Side-chain requirements for antibody binding to a Rhodospirillaceae DUF4440 protein

A surface that mixes exposed carboxylates with aromatic and aliphatic side chains poses a double problem. A binder must cover the nonpolar groups while replacing the hydrogen bonds that the polar groups give up with their water. The DUF4440 domain-containing protein of a Rhodospirillaceae bacterium presented such a site, built from helices, loops and strands, to an antibody Fv. All complexes described here were modelled, and the binding outcomes are predictions drawn from those models, not measurements.

Target sequence: MSERDAVLFCNDAFYAAFAGRDVDAMESLWAKVDDVSVIHPGWEPLFGRDAVIESWVGILSNENSPAIECRAARAVVRGESATVVCFEEIEGNFLVATNLFVKQDGAWRMTHHQAAPTSGRPSPEDQDQPPSIN

Starting Fv: VH: EVKLVESGGGLVAPGGSLKLSCAASGFTFKKSAMSWVRQTPEKRLEWVAYISHKGYLIYYPDTVKGRFTISRDNAKNTLYLQMSSLKSEDTAIYYCIRQDFDSSYWGQGTTLTVSS VL: DVLMTQTPLSLPVSLGDQASISCRSSQTLFPFYGNLLLEWYLQKPGQSPKLLIYRASKRFSGVPDRFSGSGSGTDFTLKISRVEAEDLGVYYCFQHQQFPHTFGGGTKLEIK

Residues are numbered sequentially along each chain, without an antibody numbering scheme. Initially, heavy-chain CDR-H2 gathered around target E54, light-chain CDR-L1 covered a largely nonpolar patch near target H40, and several binder residues met the target loop from N62 to S65. Each step was compared with the reference, the best design up to that point.

1. Light-chain G34E/R55E was predicted to impair binding severely. No reliable complex emerged. Light-chain G34 had only grazed target P66 and I90, whereas R55, in CDR-L2, had lain against target N64 and hydrogen-bonded to its backbone. Two new carboxylates may have been hard to accommodate on an already acidic target, but their effects could not be separated.

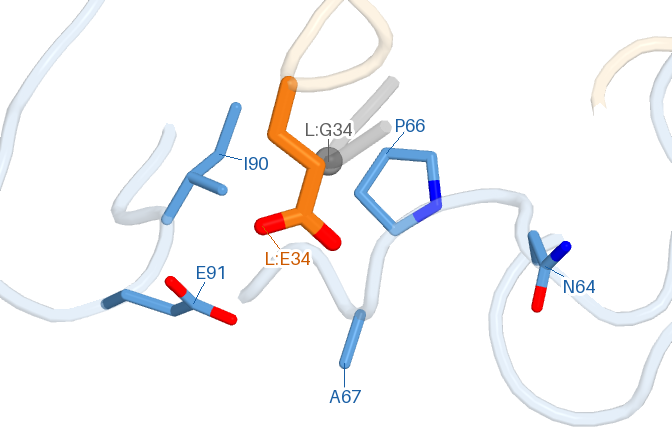
Light-chain G34E near target P66, I90 and E91, with the old side chain in gray, the new one in orange and target residues in blue. Throughout, dashed lines are the polar contacts of just the one model drawn; only those that persist from model to model count as bonds in the text.

2. Light-chain Y33I/R55I gave a far poorer predicted binder, again without a dependable model. Light-chain Y33 had nestled among target F18, H40, P41, W56, I59 and I68, and hydrogen-bonded to H40. Isoleucine has neither the ring's reach nor its hydroxyl, a plausible cause, although the light-chain R55 side chain was removed as well.

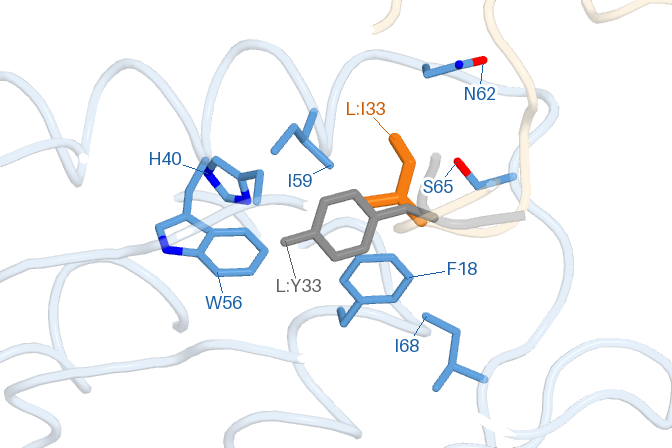
Light-chain Y33I among target F18, H40, W56, I59 and I68.

3. Heavy-chain L57I with light-chain H96R/H101F was predicted to improve binding greatly and became the reference. Heavy-chain I57 kept leucine's packing on target L46, A51 and S55, lost target W43, and touched target E54 in place of a backbone hydrogen bond to it. The heavy-chain H53 backbone gained such a bond. Neither CDR-L3 position contacted the target steadily before or after, so the contacts explained little of the gain, and no single substitution could be credited.

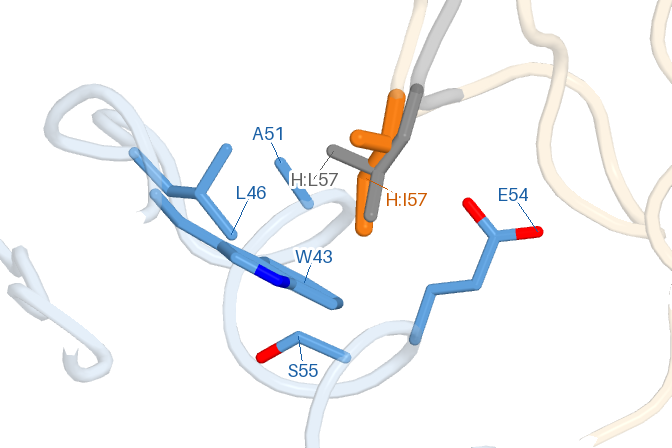
Heavy-chain L57I beside target W43, L46, A51, E54 and S55.

4. For heavy-chain Y56P with light-chain R55E, the predicted effect was strongly negative. Proline still lay against target D50, A51 and E54 but, lacking an amide hydrogen, could not keep tyrosine's backbone bond to E54. The neighbouring bond from heavy-chain G55 also disappeared, and light-chain E55 lost arginine's bonds to target N62 and N64. New hydrogen bonds to target W43 and H113 apparently did not compensate.

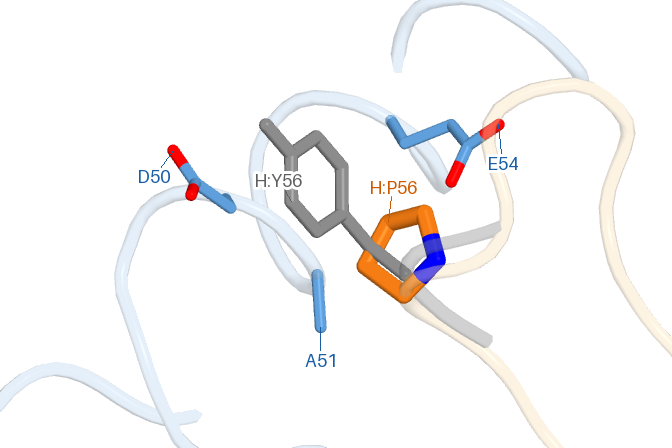
Heavy-chain Y56P next to target D50, A51 and E54.

5. Light-chain Y33L/F99M was expected to hurt binding badly. The complex could not be modelled with confidence. Light-chain F99 had rested on target W43 and shared a main-chain hydrogen bond with target G42. Both substitutions removed aromatic rings, and leucine, like isoleucine earlier, probably could not fill the space that light-chain Y33 had occupied.

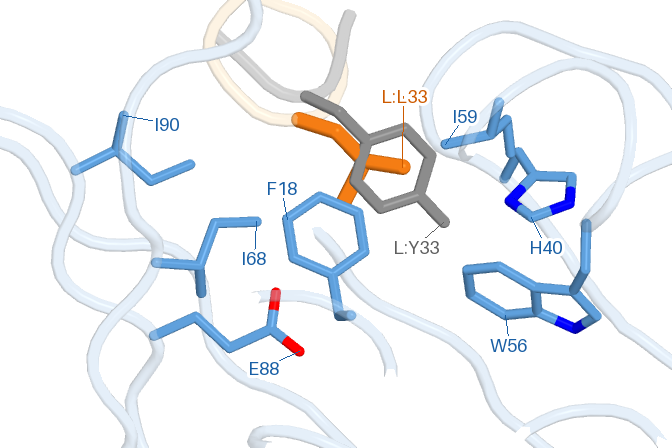
Light-chain Y33L among target F18, H40, W56, I59 and I68.

6. Heavy-chain Y56I/Y59H with light-chain G34E made a much poorer predicted binder. The two heavy-chain tyrosines had covered target D50, A51 and E54, and target E44, respectively. With no trustworthy pose, the cause remained open, though light-chain G34E was shared with step 1.

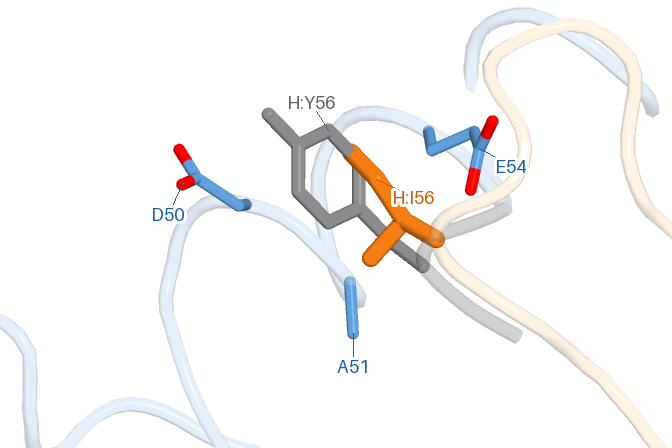
Heavy-chain Y56I near target D50, A51 and E54.

7. Heavy-chain K54G/I57L was predicted to impair binding sharply and yielded no credible pose. Heavy-chain K54 had bonded to target E54 through its backbone, which glycine could also do in principle, but glycine may have loosened the loop. The return to leucine beside target L46 and A51 also undid part of step 3.

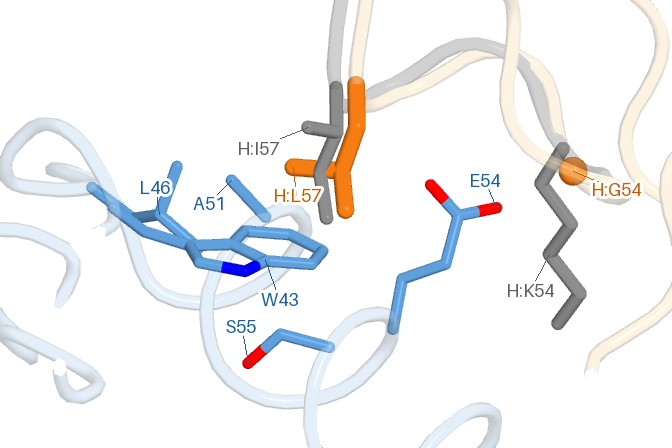
Heavy-chain K54G/I57L near target L46, A51, E54 and S55.

8. Heavy-chain H53F with light-chain N35M gave a better predicted binder, which was carried forward as the reference. Phenylalanine preserved histidine's backbone bond to target E54 and its packing on E54 and V57. Methionine exchanged asparagine's hydrogen bonds to target N62 and S65 for packing on S65, while heavy-chain Y50 gained contact with target W43. Less polar side chains may have been cheaper to bury at these sites, although neither substitution was tested alone.

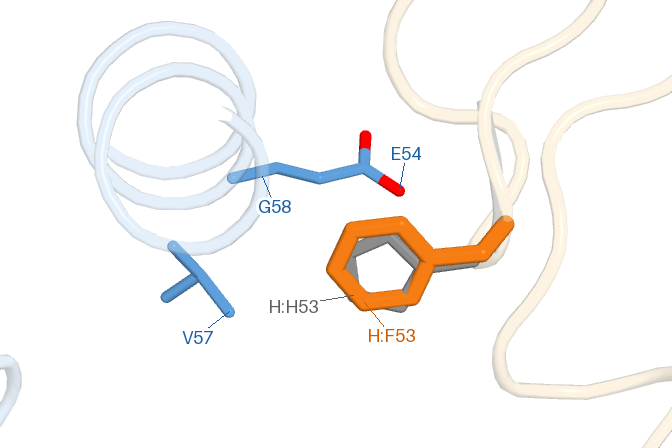
Heavy-chain H53F against target E54, V57 and G58.

9. The predicted effect of heavy-chain Y56K with light-chain M35Q was negative. Lysine formed a salt bridge with target D50 and kept the backbone bond to E54, but lost contact with A51. Glutamine stayed on target S65 and bonded to N62, while light-chain R55 lost its own bond to N62. The new polar contacts perhaps failed to repay their desolvation cost.

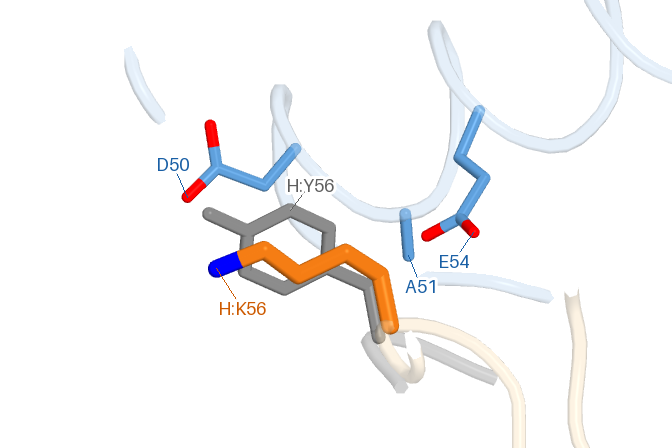
Heavy-chain Y56K beside target D50, A51 and E54.

10. Heavy-chain D102E with light-chain F30L/G34L was expected to hurt binding considerably. Glutamate retained aspartate's hydrogen bond to target N64. Light-chain L30, however, lost phenylalanine's hold on target P117, and L34 pressed against target I59. Light-chain F32 moved from target H40 and W43 towards L95 and P117, and heavy-chain Y50 also left W43. Added bulk at the former glycine may have displaced CDR-L1.

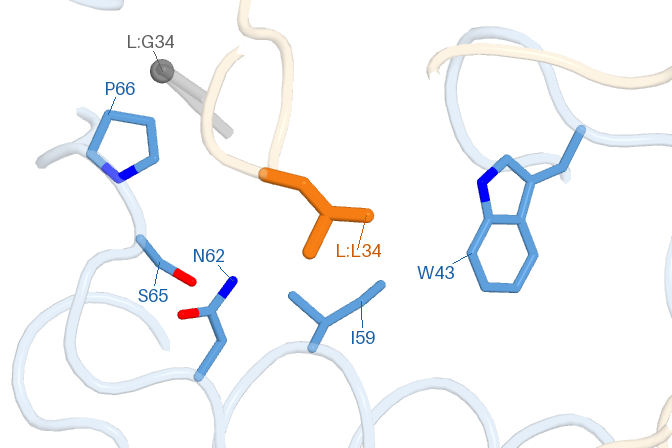
Light-chain G34L near target I59, S65 and P66, with the old binder laid onto the new pose.

11. Heavy-chain G55K/I57Y with light-chain F99N was a far poorer predicted binder. Lysine lost glycine's backbone bond to target E54, and tyrosine reached target W43 and E54 but left A51. Asparagine traded the main-chain bond with target G42 for a bond to E44. Heavy-chain Y59 lost its bond to the E44 backbone, and light-chain Y33 left target W56 while bonding to H113, suggesting a shift across the interface.

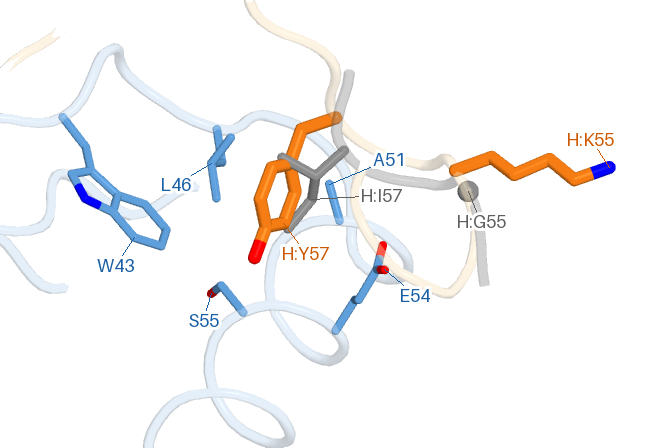
Heavy-chain G55K/I57Y beside target W43, L46, A51, E54 and S55.

12. Light-chain F30L/F32L/G34D had a large negative predicted effect. Light-chain L30 still reached target P117, but L32 kept only target H40 and W43, losing P41 and I59. Aspartate bonded to target S65 and packed on S65 and P66, while light-chain M35 moved from S65 to N62. Reduced coverage of the nonpolar patch and crowding at the former glycine were both plausible causes.

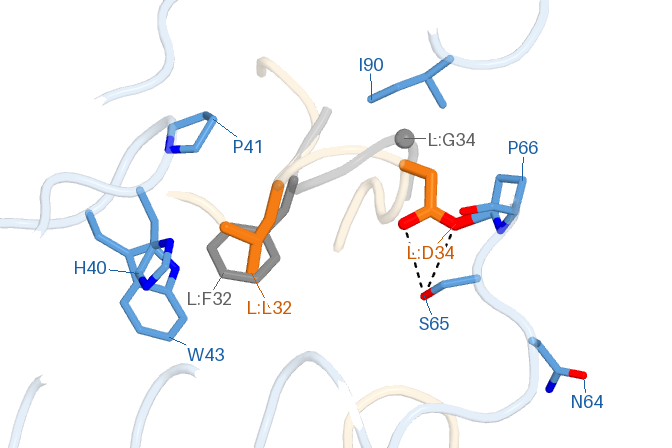
Light-chain F32L/G34D near target H40, P41, W43, S65 and P66.

13. Heavy-chain G55N/Y56N/F101L was predicted to impair binding greatly. No convincing complex was obtained. Heavy-chain G55 and Y56 had both donated backbone bonds to target E54, and F101, in CDR-H3, had covered target I59 and N62. Disturbance of the CDR-H2 turn was a reasonable but unconfirmed explanation.

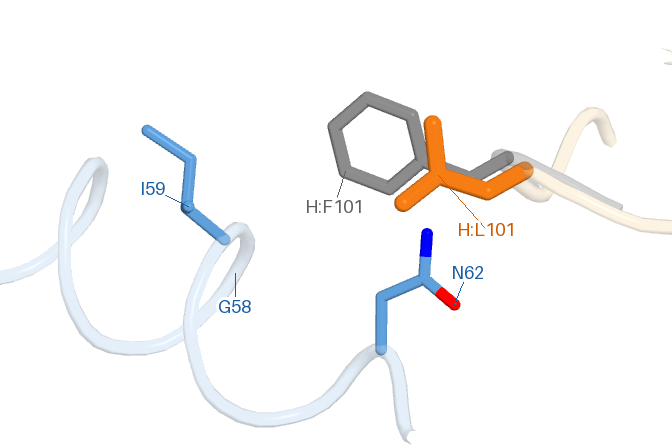
Heavy-chain F101L near target G58, I59 and N62, with the variant laid onto the earlier design's pose.

14. Heavy-chain F101L with light-chain F30M/F32M was expected to hurt binding. Leucine kept target N62 but lost I59. Light-chain M30 stayed on target P117, whereas M32 retained only W43 from the patch phenylalanine had covered. Target I59 thus lost two aromatic partners, which a new bond from heavy-chain D102 to target N62 seemingly did not offset.

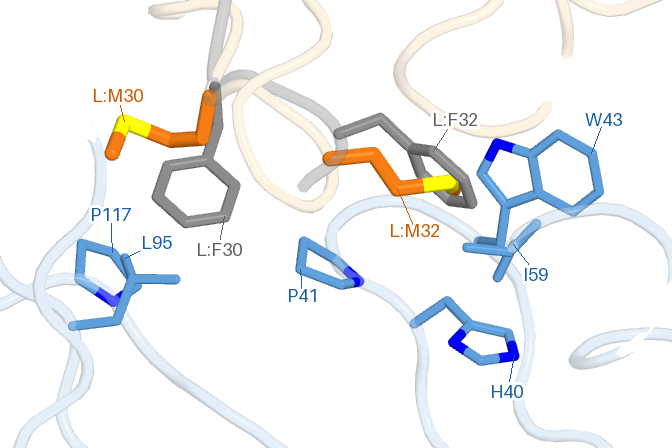
Light-chain F30M/F32M near target H40, P41, W43, I59 and P117.

15. Heavy-chain F53P/I57L with light-chain R96H produced a much poorer predicted binder. Proline lost the backbone bond to target E54 and the packing on V57, and heavy-chain Y59 lost its bond to target E44. Leucine matched isoleucine's contacts, and light-chain R96 had merely brushed target W43. Proline was the most visible disruption, but the two reversions of step 3 could also have contributed.

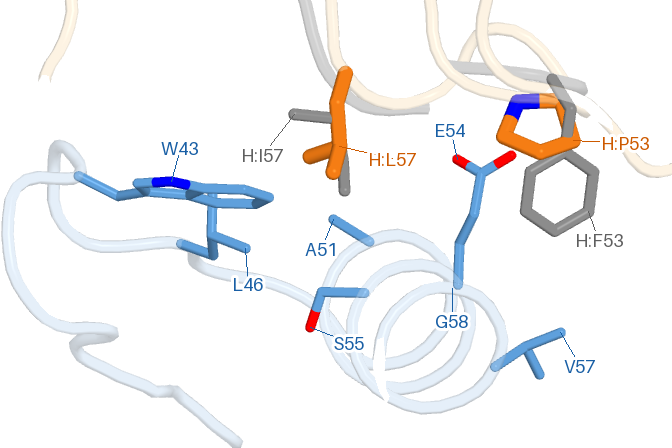
Heavy-chain F53P/I57L beside target L46, A51, E54, S55 and V57.

16. Heavy-chain K54R/Y56H with light-chain R55H left predicted binding essentially unchanged, and the reference was retained. Both heavy-chain substitutions preserved the packing and the backbone bonds to target E54, and H56 added a further bond to it. Light-chain H55 lost the contacts with target N62 and N64, and M35 left target S65. Those contacts were therefore either dispensable or offset by the heavy-chain changes.

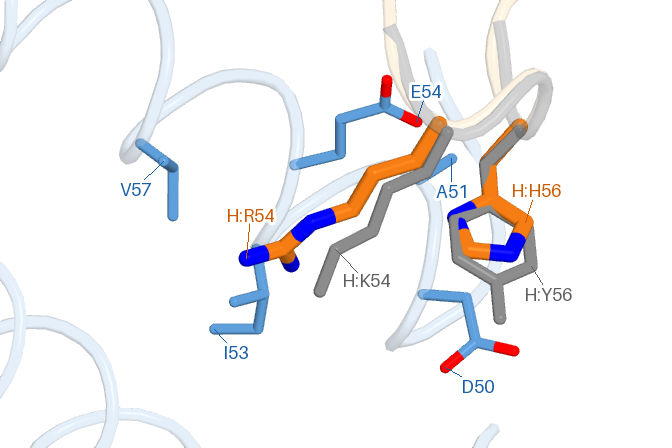
Heavy-chain K54R/Y56H next to target D50, A51 and E54.

The best design overall came from step 8 and carried heavy-chain H53F/L57I and light-chain N35M/H96R/H101F. It was a far better predicted binder than the start, with a confidently modelled interface. In that model, light-chain F101 packed on target W43, and heavy-chain framework residue K65 formed a salt bridge with target E44.

Final Fv: VH: EVKLVESGGGLVAPGGSLKLSCAASGFTFKKSAMSWVRQTPEKRLEWVAYISFKGYIIYYPDTVKGRFTISRDNAKNTLYLQMSSLKSEDTAIYYCIRQDFDSSYWGQGTTLTVSS VL: DVLMTQTPLSLPVSLGDQASISCRSSQTLFPFYGMLLLEWYLQKPGQSPKLLIYRASKRFSGVPDRFSGSGSGTDFTLKISRVEAEDLGVYYCFQRQQFPFTFGGGTKLEIK

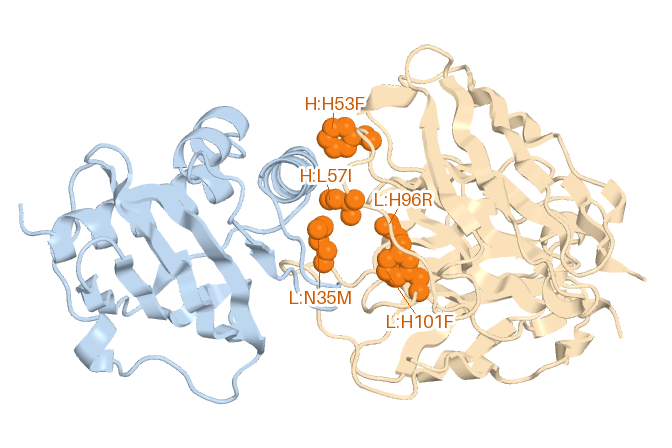
The final complex, with the target in pale blue, the binder in pale orange and side chains that differ from the start as orange spheres.

Because substitutions always came in groups, the preferences at individual positions remain inferences. Around target E54, the predictions favored an intact CDR-H2 turn, with hydrogen bonds from heavy-chain S52 and the backbone of positions 53 to 56. Suitable heavy-chain residues were phenylalanine at 53, lysine or arginine at 54, glycine at 55, a tyrosine or histidine ring at 56, and isoleucine at 57 against target L46 and A51.

Elsewhere the predictions favored aromatic cover: light-chain Y33 among target F18, H40 and W56, light-chain F32 and heavy-chain F101 on target I59, light-chain F30 on target P117, and heavy-chain Y50 and Y59 with light-chain F101 around target W43. They also favored keeping light-chain F99 by target G42 and M35 on target S65, while the need for light-chain R55 was less certain. They argued against proline in CDR-H2, any of the side chains tried at light-chain G34, aliphatic replacements for the contacting rings, and giving up packing to gain a salt bridge.